# Reading the interface of a minibinder against a FUR family regulator

An arginine projects from a helix of the target, a FUR family transcriptional regulator from Alcanivoracaceae, placing a positive charge beside a patch of tyrosine and proline rings. A 68-residue minibinder with two helices is modelled against this site. All structures and binding outcomes here come from computation, and none has been measured.

Target sequence: MVSTEQALAQAEQQCQQQGARFTAARRRVLAILLAQPQPQTAYQILDLLRAEQPGAQPPTVYRALDFLLRHALVHRIESTNSYLACNSPHTHDDDAGHHWPQFLLCDACGDTREVPLASELRQALARQANEYGFHIGQRPLEVHGLCPRCQGGQ

Starting binder sequence: PPLTPEGNRLFDRFNIPFYREIERKRAELARELGYEGDDGDEELTALLAPEVEAYARRQMPRIWRAQQ

Predicted starting complex, target first:
């Protein structure tokens, strides 16, 4: 586990290496997501941002999110229209063999974990989809269930 | 108070098109001034903000008012 400040420093360094500007607004939105234990919607991000920047508006948030998504600093959770900071310091590519993460989402408390999708499982899913004429895209899988804490509360 | 899941979907449905149109207009104005678009150029963004806001007030008055 890296601290929020360490994660922000790593993001700034990554942006500098790519020739991208890590502006104060972009840093602020990423810091908000790093501080939250669960994914946040754009509305939730705006609400938290307004505590520091009362004049922030929805475009402020979406503009920062577009940048953060482009640079793989955050992920979007499609099923909930929410966002979380990427917790993988190495942006996986073909070289790493883990370009396609999956998310485990707790339906009871919202706990969300980014886990790598094993390549054997990815290939099995692709083969099954091909039996129906489907070509599987690159979007992360979203797997709903119960986290260990919520299972214990049964 | 947090929105329901439906409320969050409606928030995005209203605000994403507004954001997209504002960004399109900003890019158009930057190009008219001869600037190559760098969306991180905060001085250029501040320079263009009054005209972008006037455009939003005229073309999307309901959404603009909801943001105030």
């Amino acid at each position: 586990m890296v601290s929020t400040e360490q994660a922000l420093a790593q993001a700034e360094q990554q942006c500098q290496q790519q020739g991208a500007r890590f502006t104060a607004a972009r840093r602020r939105v990423l810091a908000i997501l790093l501080a939250q234990p669960q994914p946040q919607t754009a509305y939730q991000i705006l609400d938290l941002l307004r505590a520091e920047q009362p004049g922030a508006q929805p475009p402020t948030v979406y503009r920062a999110l577009d940048f953060l998504l482009r640079h793989a600093l955050v992920h979007r959770i499609e099923s909930t229209n929410s966002y979380l900071a990427c917790n993988s310091p190495h942006t996986h590519d073909d070289d790493a063999g883990h370009h396609w993460p999956q998310f485990l989402l707790c339906d009871a408390c919202g706990d969300t974990r980014e886990v790598p999708l094993a390549s054997e499982l990815r290939q099995a899913l692709a083969r099954q989809a091909n039996e129906y004429g489907f070509h599987i895209g690159q979007r992360p899988l979203e797997v709903h269930g119960l986290c260990p804490r919520c299972q214990g509360g049964q | 108070p947090p929105l329901t899941p439906e409320g969050n979907r409606l928030f995005d449905r209203f605000n994403i098109p507004f954001y997209r149109e504002i960004e399109r207009k900003r890019a158009e104005l930057a190009r008219e001034l001869g600037y190559e678009g760098d969306d991180g150029d905060e001085e250029l963004t501040a320079l263009l903000a009054p005209e972008v806001e006037a455009y939003a007030r005229r073309q999307m008055p309901r959404i603009w008012r909801a943001q105030q």

That arginine is the target's R63, and at the start the binder's E23, R26, D39 and T45 surround it. The binder's first helix also lays F11, N15, I16, F18 and Y19 across the ring patch, which includes target Y43, P58, P59 and Y62. Each mutant makes one change to the parent, meaning the best design so far.

## Around the target's R63

Problem: Binder E23, in the first helix, becomes asparagine. How does E23N compare with the parent?

Solution: Predicted binding is weaker, so E23 stays. The glutamate lies against target R63 and forms a salt bridge with it, whereas the shorter, neutral asparagine only grazes it. Binder D39 and T45 also lose their hydrogen bonds to R63, and a new contact between binder I22 and target P59 apparently cannot compensate.

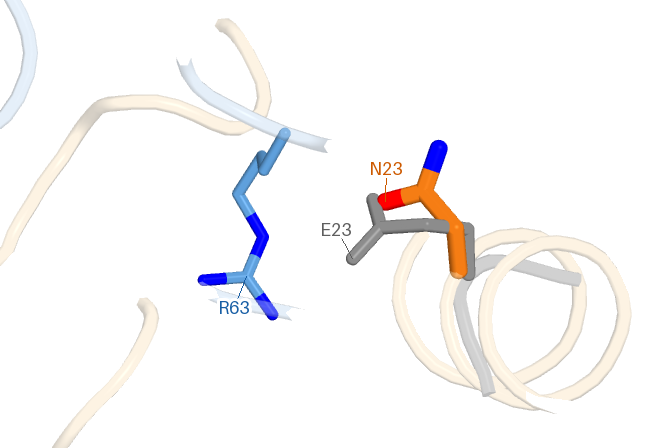
E23N beside target R63, with the old side chain in gray, the new one in orange and the target in blue. The close-ups each come from a single predicted structure, whose polar contacts are dashed; a bond that most other predictions lack is treated as absent in the text.

Problem: What does D39Q do in the loop between the binder's helices?

Solution: The predicted effect is negative, and the change is dropped. D39 forms salt bridges with target R26 and R70, plus a backbone hydrogen bond to R63. Glutamine holds no lasting contact, although binder E42 gains a hydrogen bond to the backbone of target A25. The negative charge probably helps moor this loop among the target's arginines.

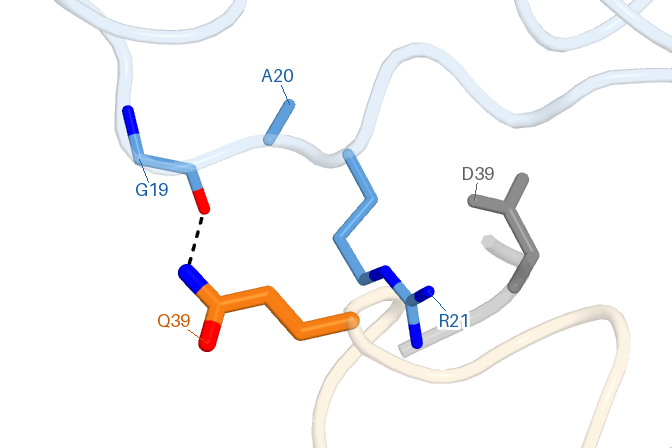
D39Q near target G19, A20 and R21, with the old binder laid onto the new pose.

Problem: The binder has its own R26, in the first helix. How does R26Y fare?

Solution: This mutant scores far below the parent and is discarded. The arginine sits close to the like charge of target R63, so replacing it might seem helpful, yet with tyrosine the binder cannot be placed reliably. That leaves no new contacts to explain the loss.

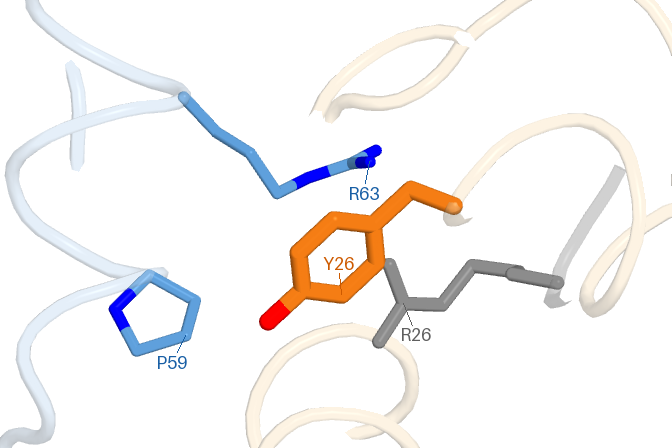
R26Y shown with target P59 and R63.

Problem: E23A trims the binder's glutamate to a methyl group. What follows?

Solution: Weaker predicted binding follows, and the parent stands. Alanine loses touch with target R63, binder D39 and T45 lose their hydrogen bonds to it, and binder R26 no longer sits close by. Binder I22 again meets target P59. Together with E23N, this suggests that a long acidic side chain helps organize the whole group around R63.

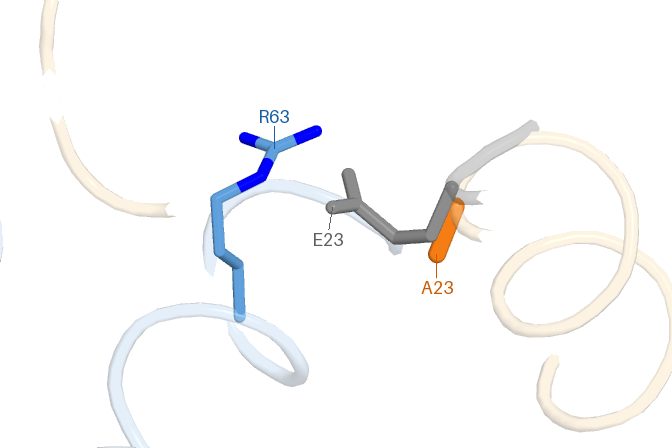
E23A shown with target R63.

Problem: In the binder's second helix, T45D exchanges a hydroxyl-bearing side chain for an acidic one. Which way does the prediction move?

Solution: Predicted binding is stronger, and the T45D mutant becomes the parent. Threonine touches target R63 and hydrogen-bonds to it, while aspartate makes a salt bridge. Pairing full charges plausibly outweighs the accompanying loss of the backbone hydrogen bond between binder D39 and R63.

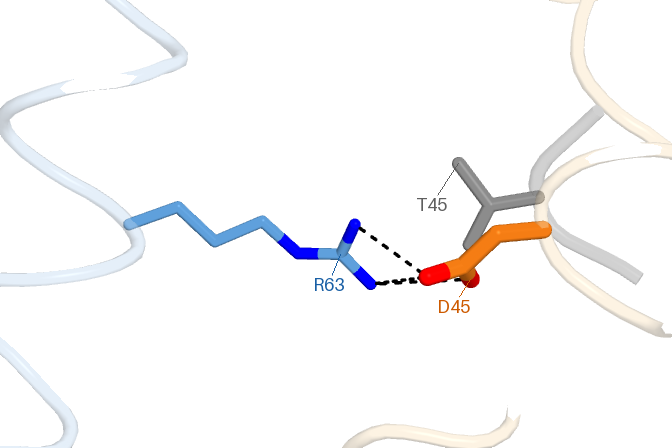
T45D next to target R63.

Problem: What happens when R26E reverses the charge at binder position 26?

Solution: The mutant scores below the parent, so arginine remains. Glutamate turns a like-charge encounter with target R63 into a salt bridge, but binder E23 stops resting against R63. One possible reading is that, with E23 and D45 already present, another acid competes for the same partner, whereas the binder's arginine balances the local charge.

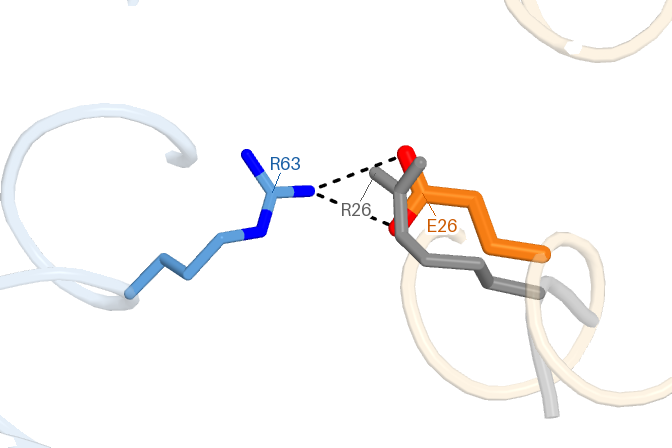
R26E next to target R63.

Problem: How does R26Y behave in a parent that carries D45?

Solution: The predicted effect is strongly negative, and the change is again rejected. The parent's R26 leans on target R63 despite their shared charge, while the tyrosine mutant has no dependable placement. Since both tyrosine and glutamate fall short, arginine's charge or flexible reach may matter here.

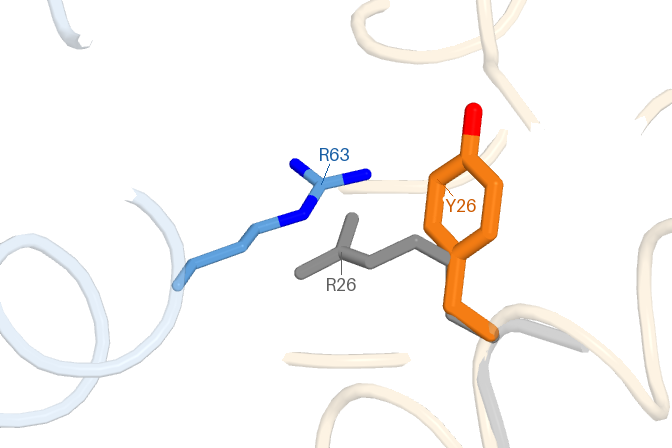
R26Y with target R63, the mutant laid onto the earlier design's pose.

## Along the binder's second helix

Problem: R58E reverses a charge farther along the binder's second helix. Does it matter?

Solution: Predicted binding is essentially unchanged, and R58 is retained. Neither side chain keeps a contact with the target. Elsewhere, binder P1 gains a backbone hydrogen bond to target Y43 and binder R20 a salt bridge with target D66, while binder F11 parts from target L46. These shifts bring no clear net benefit.

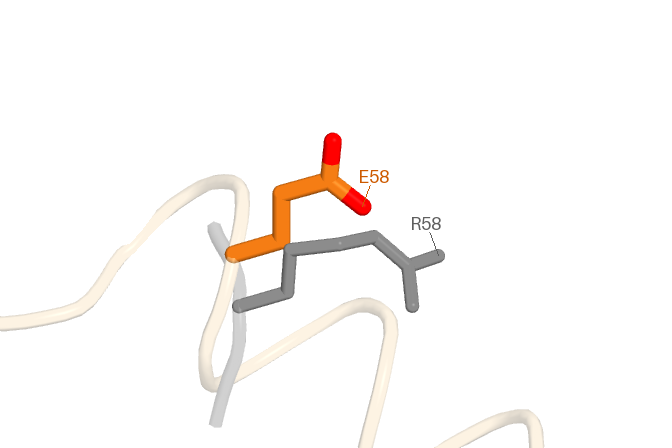
R58E, with no target residue near enough to be drawn.

Problem: Near the start of this helix, E42V puts a small hydrophobic residue in place of an acid. What is the result?

Solution: The mutant scores level with the parent and is not adopted. Binder E42 rests against target T23, whereas valine merely brushes target R21. The T23 contact therefore seems to contribute little.

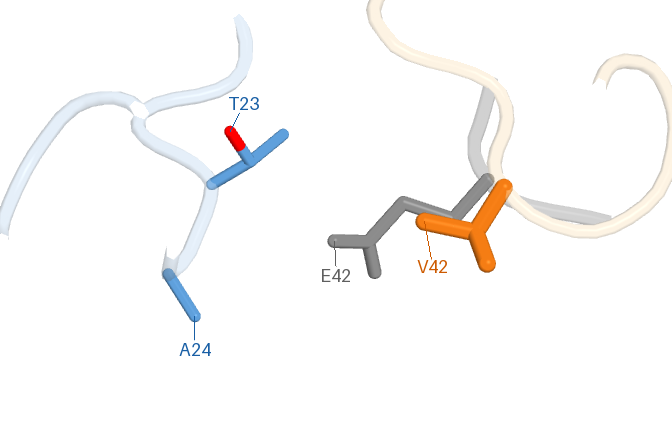
E42V shown with target T23 and A24.

Problem: What about E42Q, which keeps the binder side chain's shape but removes its charge?

Solution: The predicted effect is neutral, so E42 stays. Glutamine lies against target T23 just as glutamate does. Both mutants at this position suggest that its charge is dispensable.

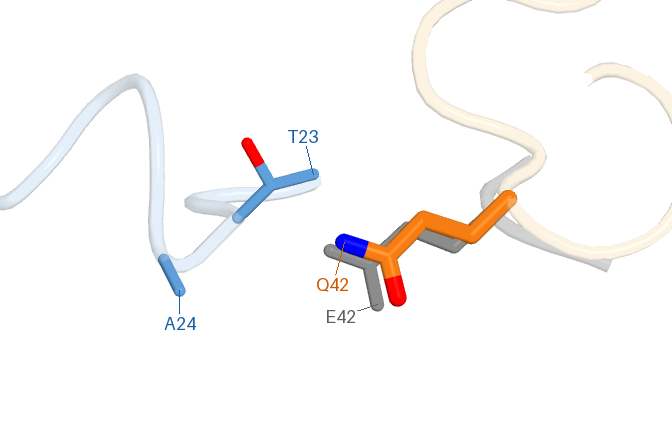
E42Q shown with target T23 and A24.

## The tyrosine and proline patch

Problem: In the binder's first helix, F11I swaps an aromatic ring for a branched hydrophobic side chain. How does it score?

Solution: It scores far below the parent, and F11 is kept. Phenylalanine nestles among target A42, Y43, L46 and P58, but the isoleucine mutant yields no trustworthy bound arrangement. Hydrophobicity alone appears insufficient, perhaps because only a broad, flat ring spans this surface.

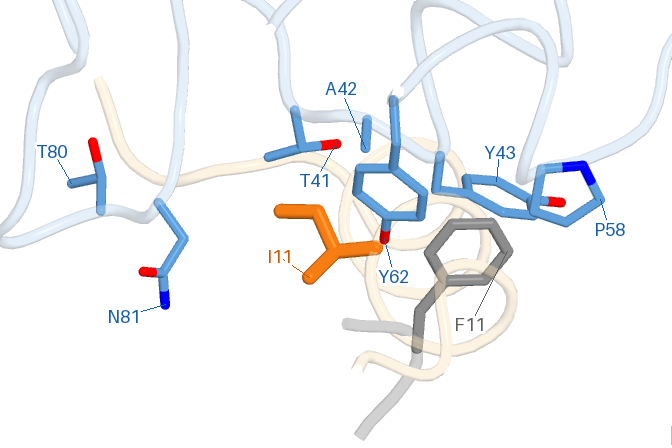
F11I laid onto the earlier design's pose, with target residues including A42, Y43, P58 and Y62.

Problem: V52S places a small polar residue midway along the binder's second helix. What is the predicted effect?

Solution: The predicted effect is positive, and S52 joins D45 in the parent. Valine has no persistent target contact, while serine fits against target Q57 and P59. Binder F11 trades target L46 for Y62, binder D12 gains a salt bridge with target R76, and binder P1 gains a backbone hydrogen bond to target Y43. Meanwhile, binder D39 gives up its salt bridges with target R26 and R70. The smaller side chain may let the binder settle differently, so the benefit need not come from serine's own contacts alone.

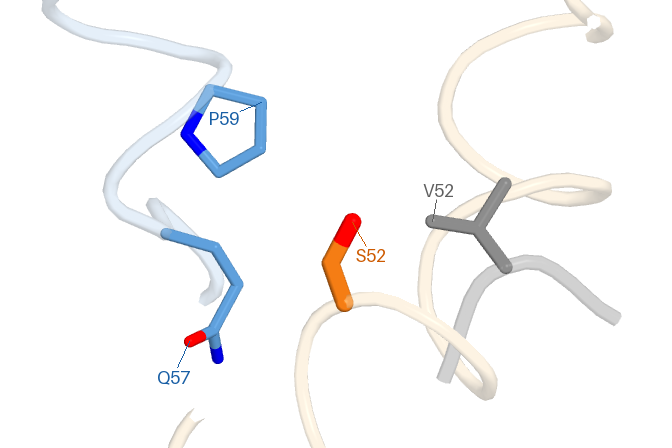
V52S near target Q57 and P59, with the old binder laid onto the new pose.

Problem: Early in the binder's first helix, R9N shortens a side chain and removes its charge. How does the mutant compare?

Solution: It scores about the same as the parent, which keeps R9. Arginine only skims target N81, and asparagine forms a hydrogen bond with it. However, the salt bridge between binder D12 and target R76 disappears, so gain and loss may cancel.

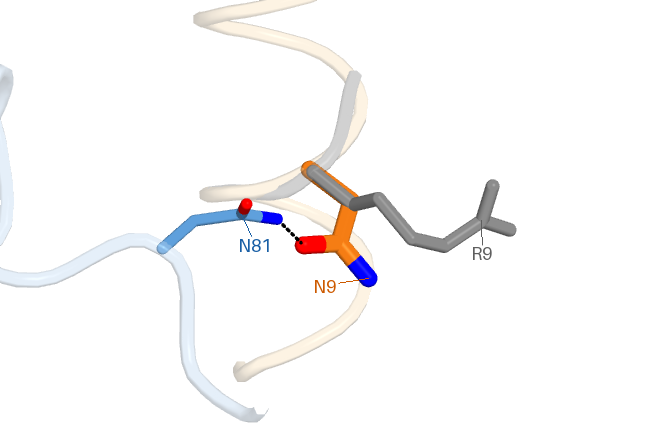
R9N beside target N81.

Problem: What comes of F11N, which gives binder position 11 a small amide?

Solution: Predicted binding is much weaker, and the parent is unchanged. F11 now touches target A42, Y43, P58 and Y62, of which asparagine reaches only Y43. Binder D12 also loses its salt bridge with target R76, and binder E23 no longer lies snugly against target R63. As with isoleucine, the likely cost is the missing ring.

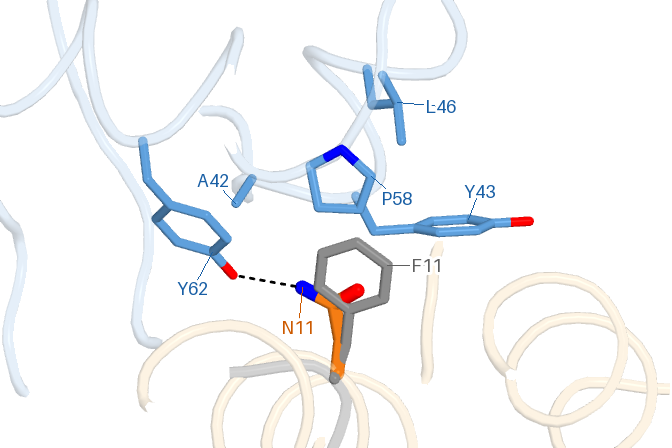
F11N among target A42, Y43, L46, P58 and Y62.

## The binder's N-terminus and first helix

Problem: P1A replaces the binder's first residue with alanine. Does the prediction shift?

Solution: Predicted binding holds steady, and the change is not carried forward. Alanine preserves the hydrogen bond to target Y43, as is reasonable for a backbone interaction. The salt bridge from binder D12 to target R76 is lost without a clear penalty, suggesting that it is not essential.

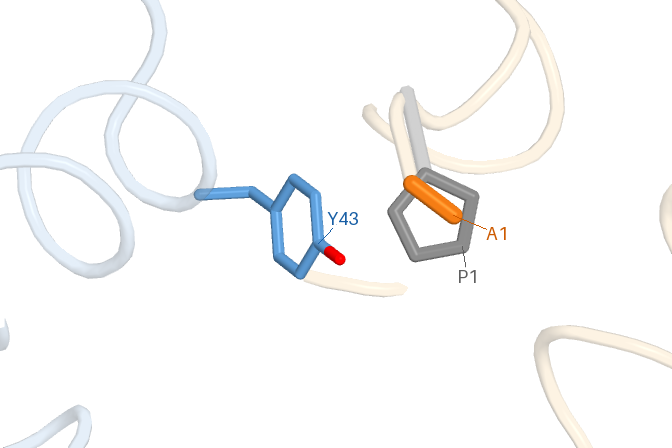
P1A beside target Y43.

Problem: One helical turn beyond binder F11, N15K introduces a long, positively charged side chain. How does it fare?

Solution: The mutant falls far below the parent, so N15 remains. Asparagine sits against target P58 and Y62, and with lysine no reliable complex emerges. A long, charged residue may be hard to accommodate against these rings, though there are no modelled contacts to confirm this.

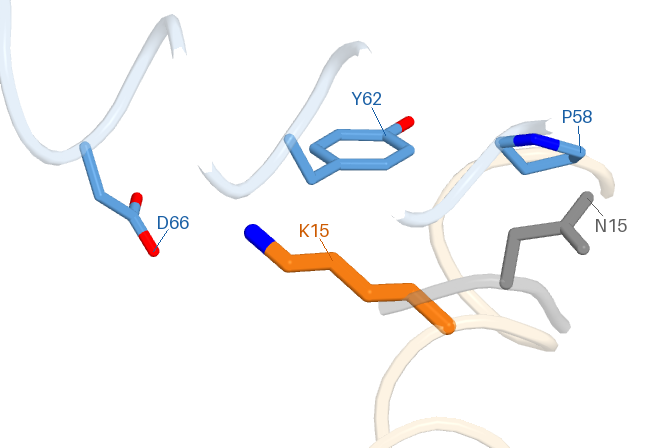
N15K shown with target P58, Y62 and D66.

Problem: What does the longer, flexible side chain of P1M do at the binder's N-terminus?

Solution: The predicted effect is negligible, and proline stays. Methionine makes the same backbone hydrogen bond to target Y43 as proline and alanine do, so side-chain identity seems unimportant here.

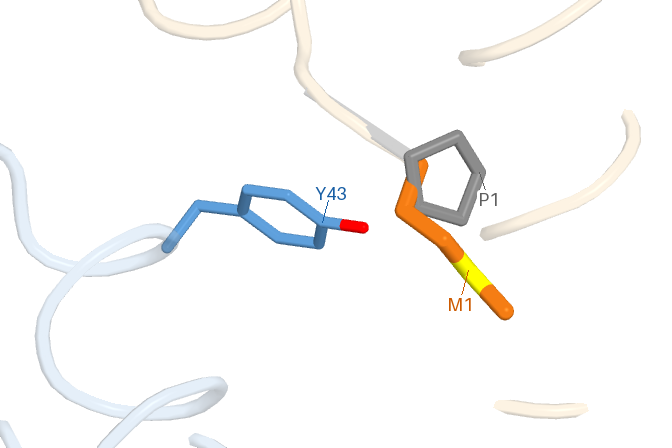
P1M beside target Y43.

Problem: F14L replaces a phenylalanine in the binder's first helix with leucine. What happens?

Solution: The mutant scores on a par with the parent and is set aside. Neither residue at position 14 steadily engages the target, which probably explains why this ring can be spared when that of nearby F11 cannot.

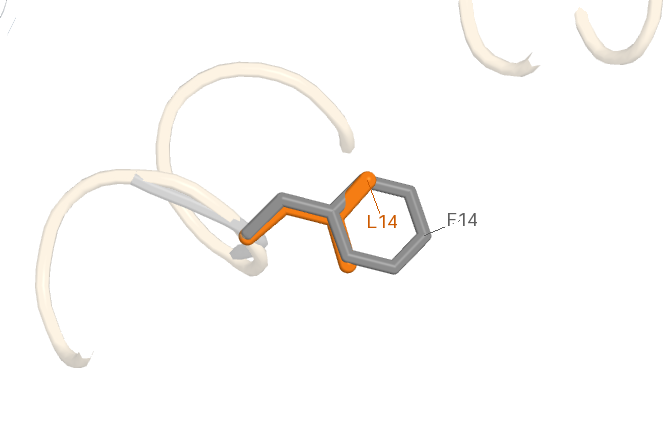
F14L, with no target residue close enough to be drawn.

## The whole interface

The best design carries T45D and V52S. Its predicted binding is far stronger than that of the starting binder, and its interface is modelled with confidence.

Final binder sequence: PPLTPEGNRLFDRFNIPFYREIERKRAELARELGYEGDDGDEELDALLAPESEAYARRQMPRIWRAQQ

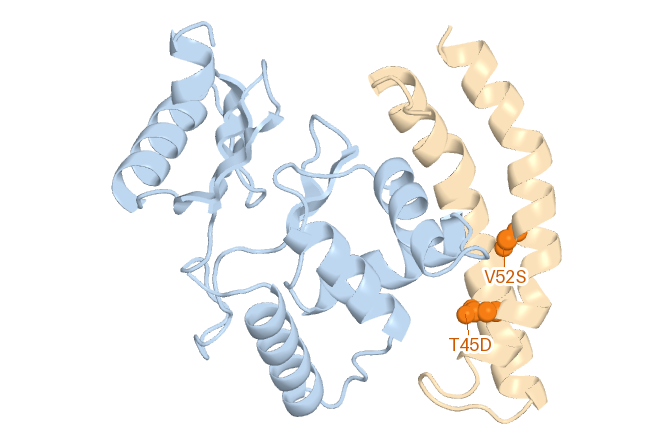
The final complex, with the target in pale blue, the binder in pale orange and the side chains that differ from the start as orange spheres.

On the target's ring patch, the predictions favor a close fit by the binder's first helix. That means phenylalanine at position 11, against target A42, Y43, P58 and Y62, and the compact asparagine at 15. Binder I16, F18, Y19 and I22 extend this surface, although no mutant tests them. At binder position 52, beside target Q57 and P59, serine is preferred to valine.

Around target R63, the predictions favor a binder with glutamate at 23, arginine at 26 and aspartate at 39 and 45. The partners depend on the pose. In the final model, binder E23, D38 and D41 form the salt bridges with R63, binder D39 pairs with target R21, and D45 no longer shows a steady contact despite its earlier benefit.

Binder positions 1, 9, 14, 42 and 58 tolerate the changes tried, with no clear gain. The predictions argue against replacing the ring at 11, putting lysine at 15, neutralizing 23 or 39, or exchanging the arginine at 26 for tyrosine or glutamate, however attractive an extra salt bridge may look.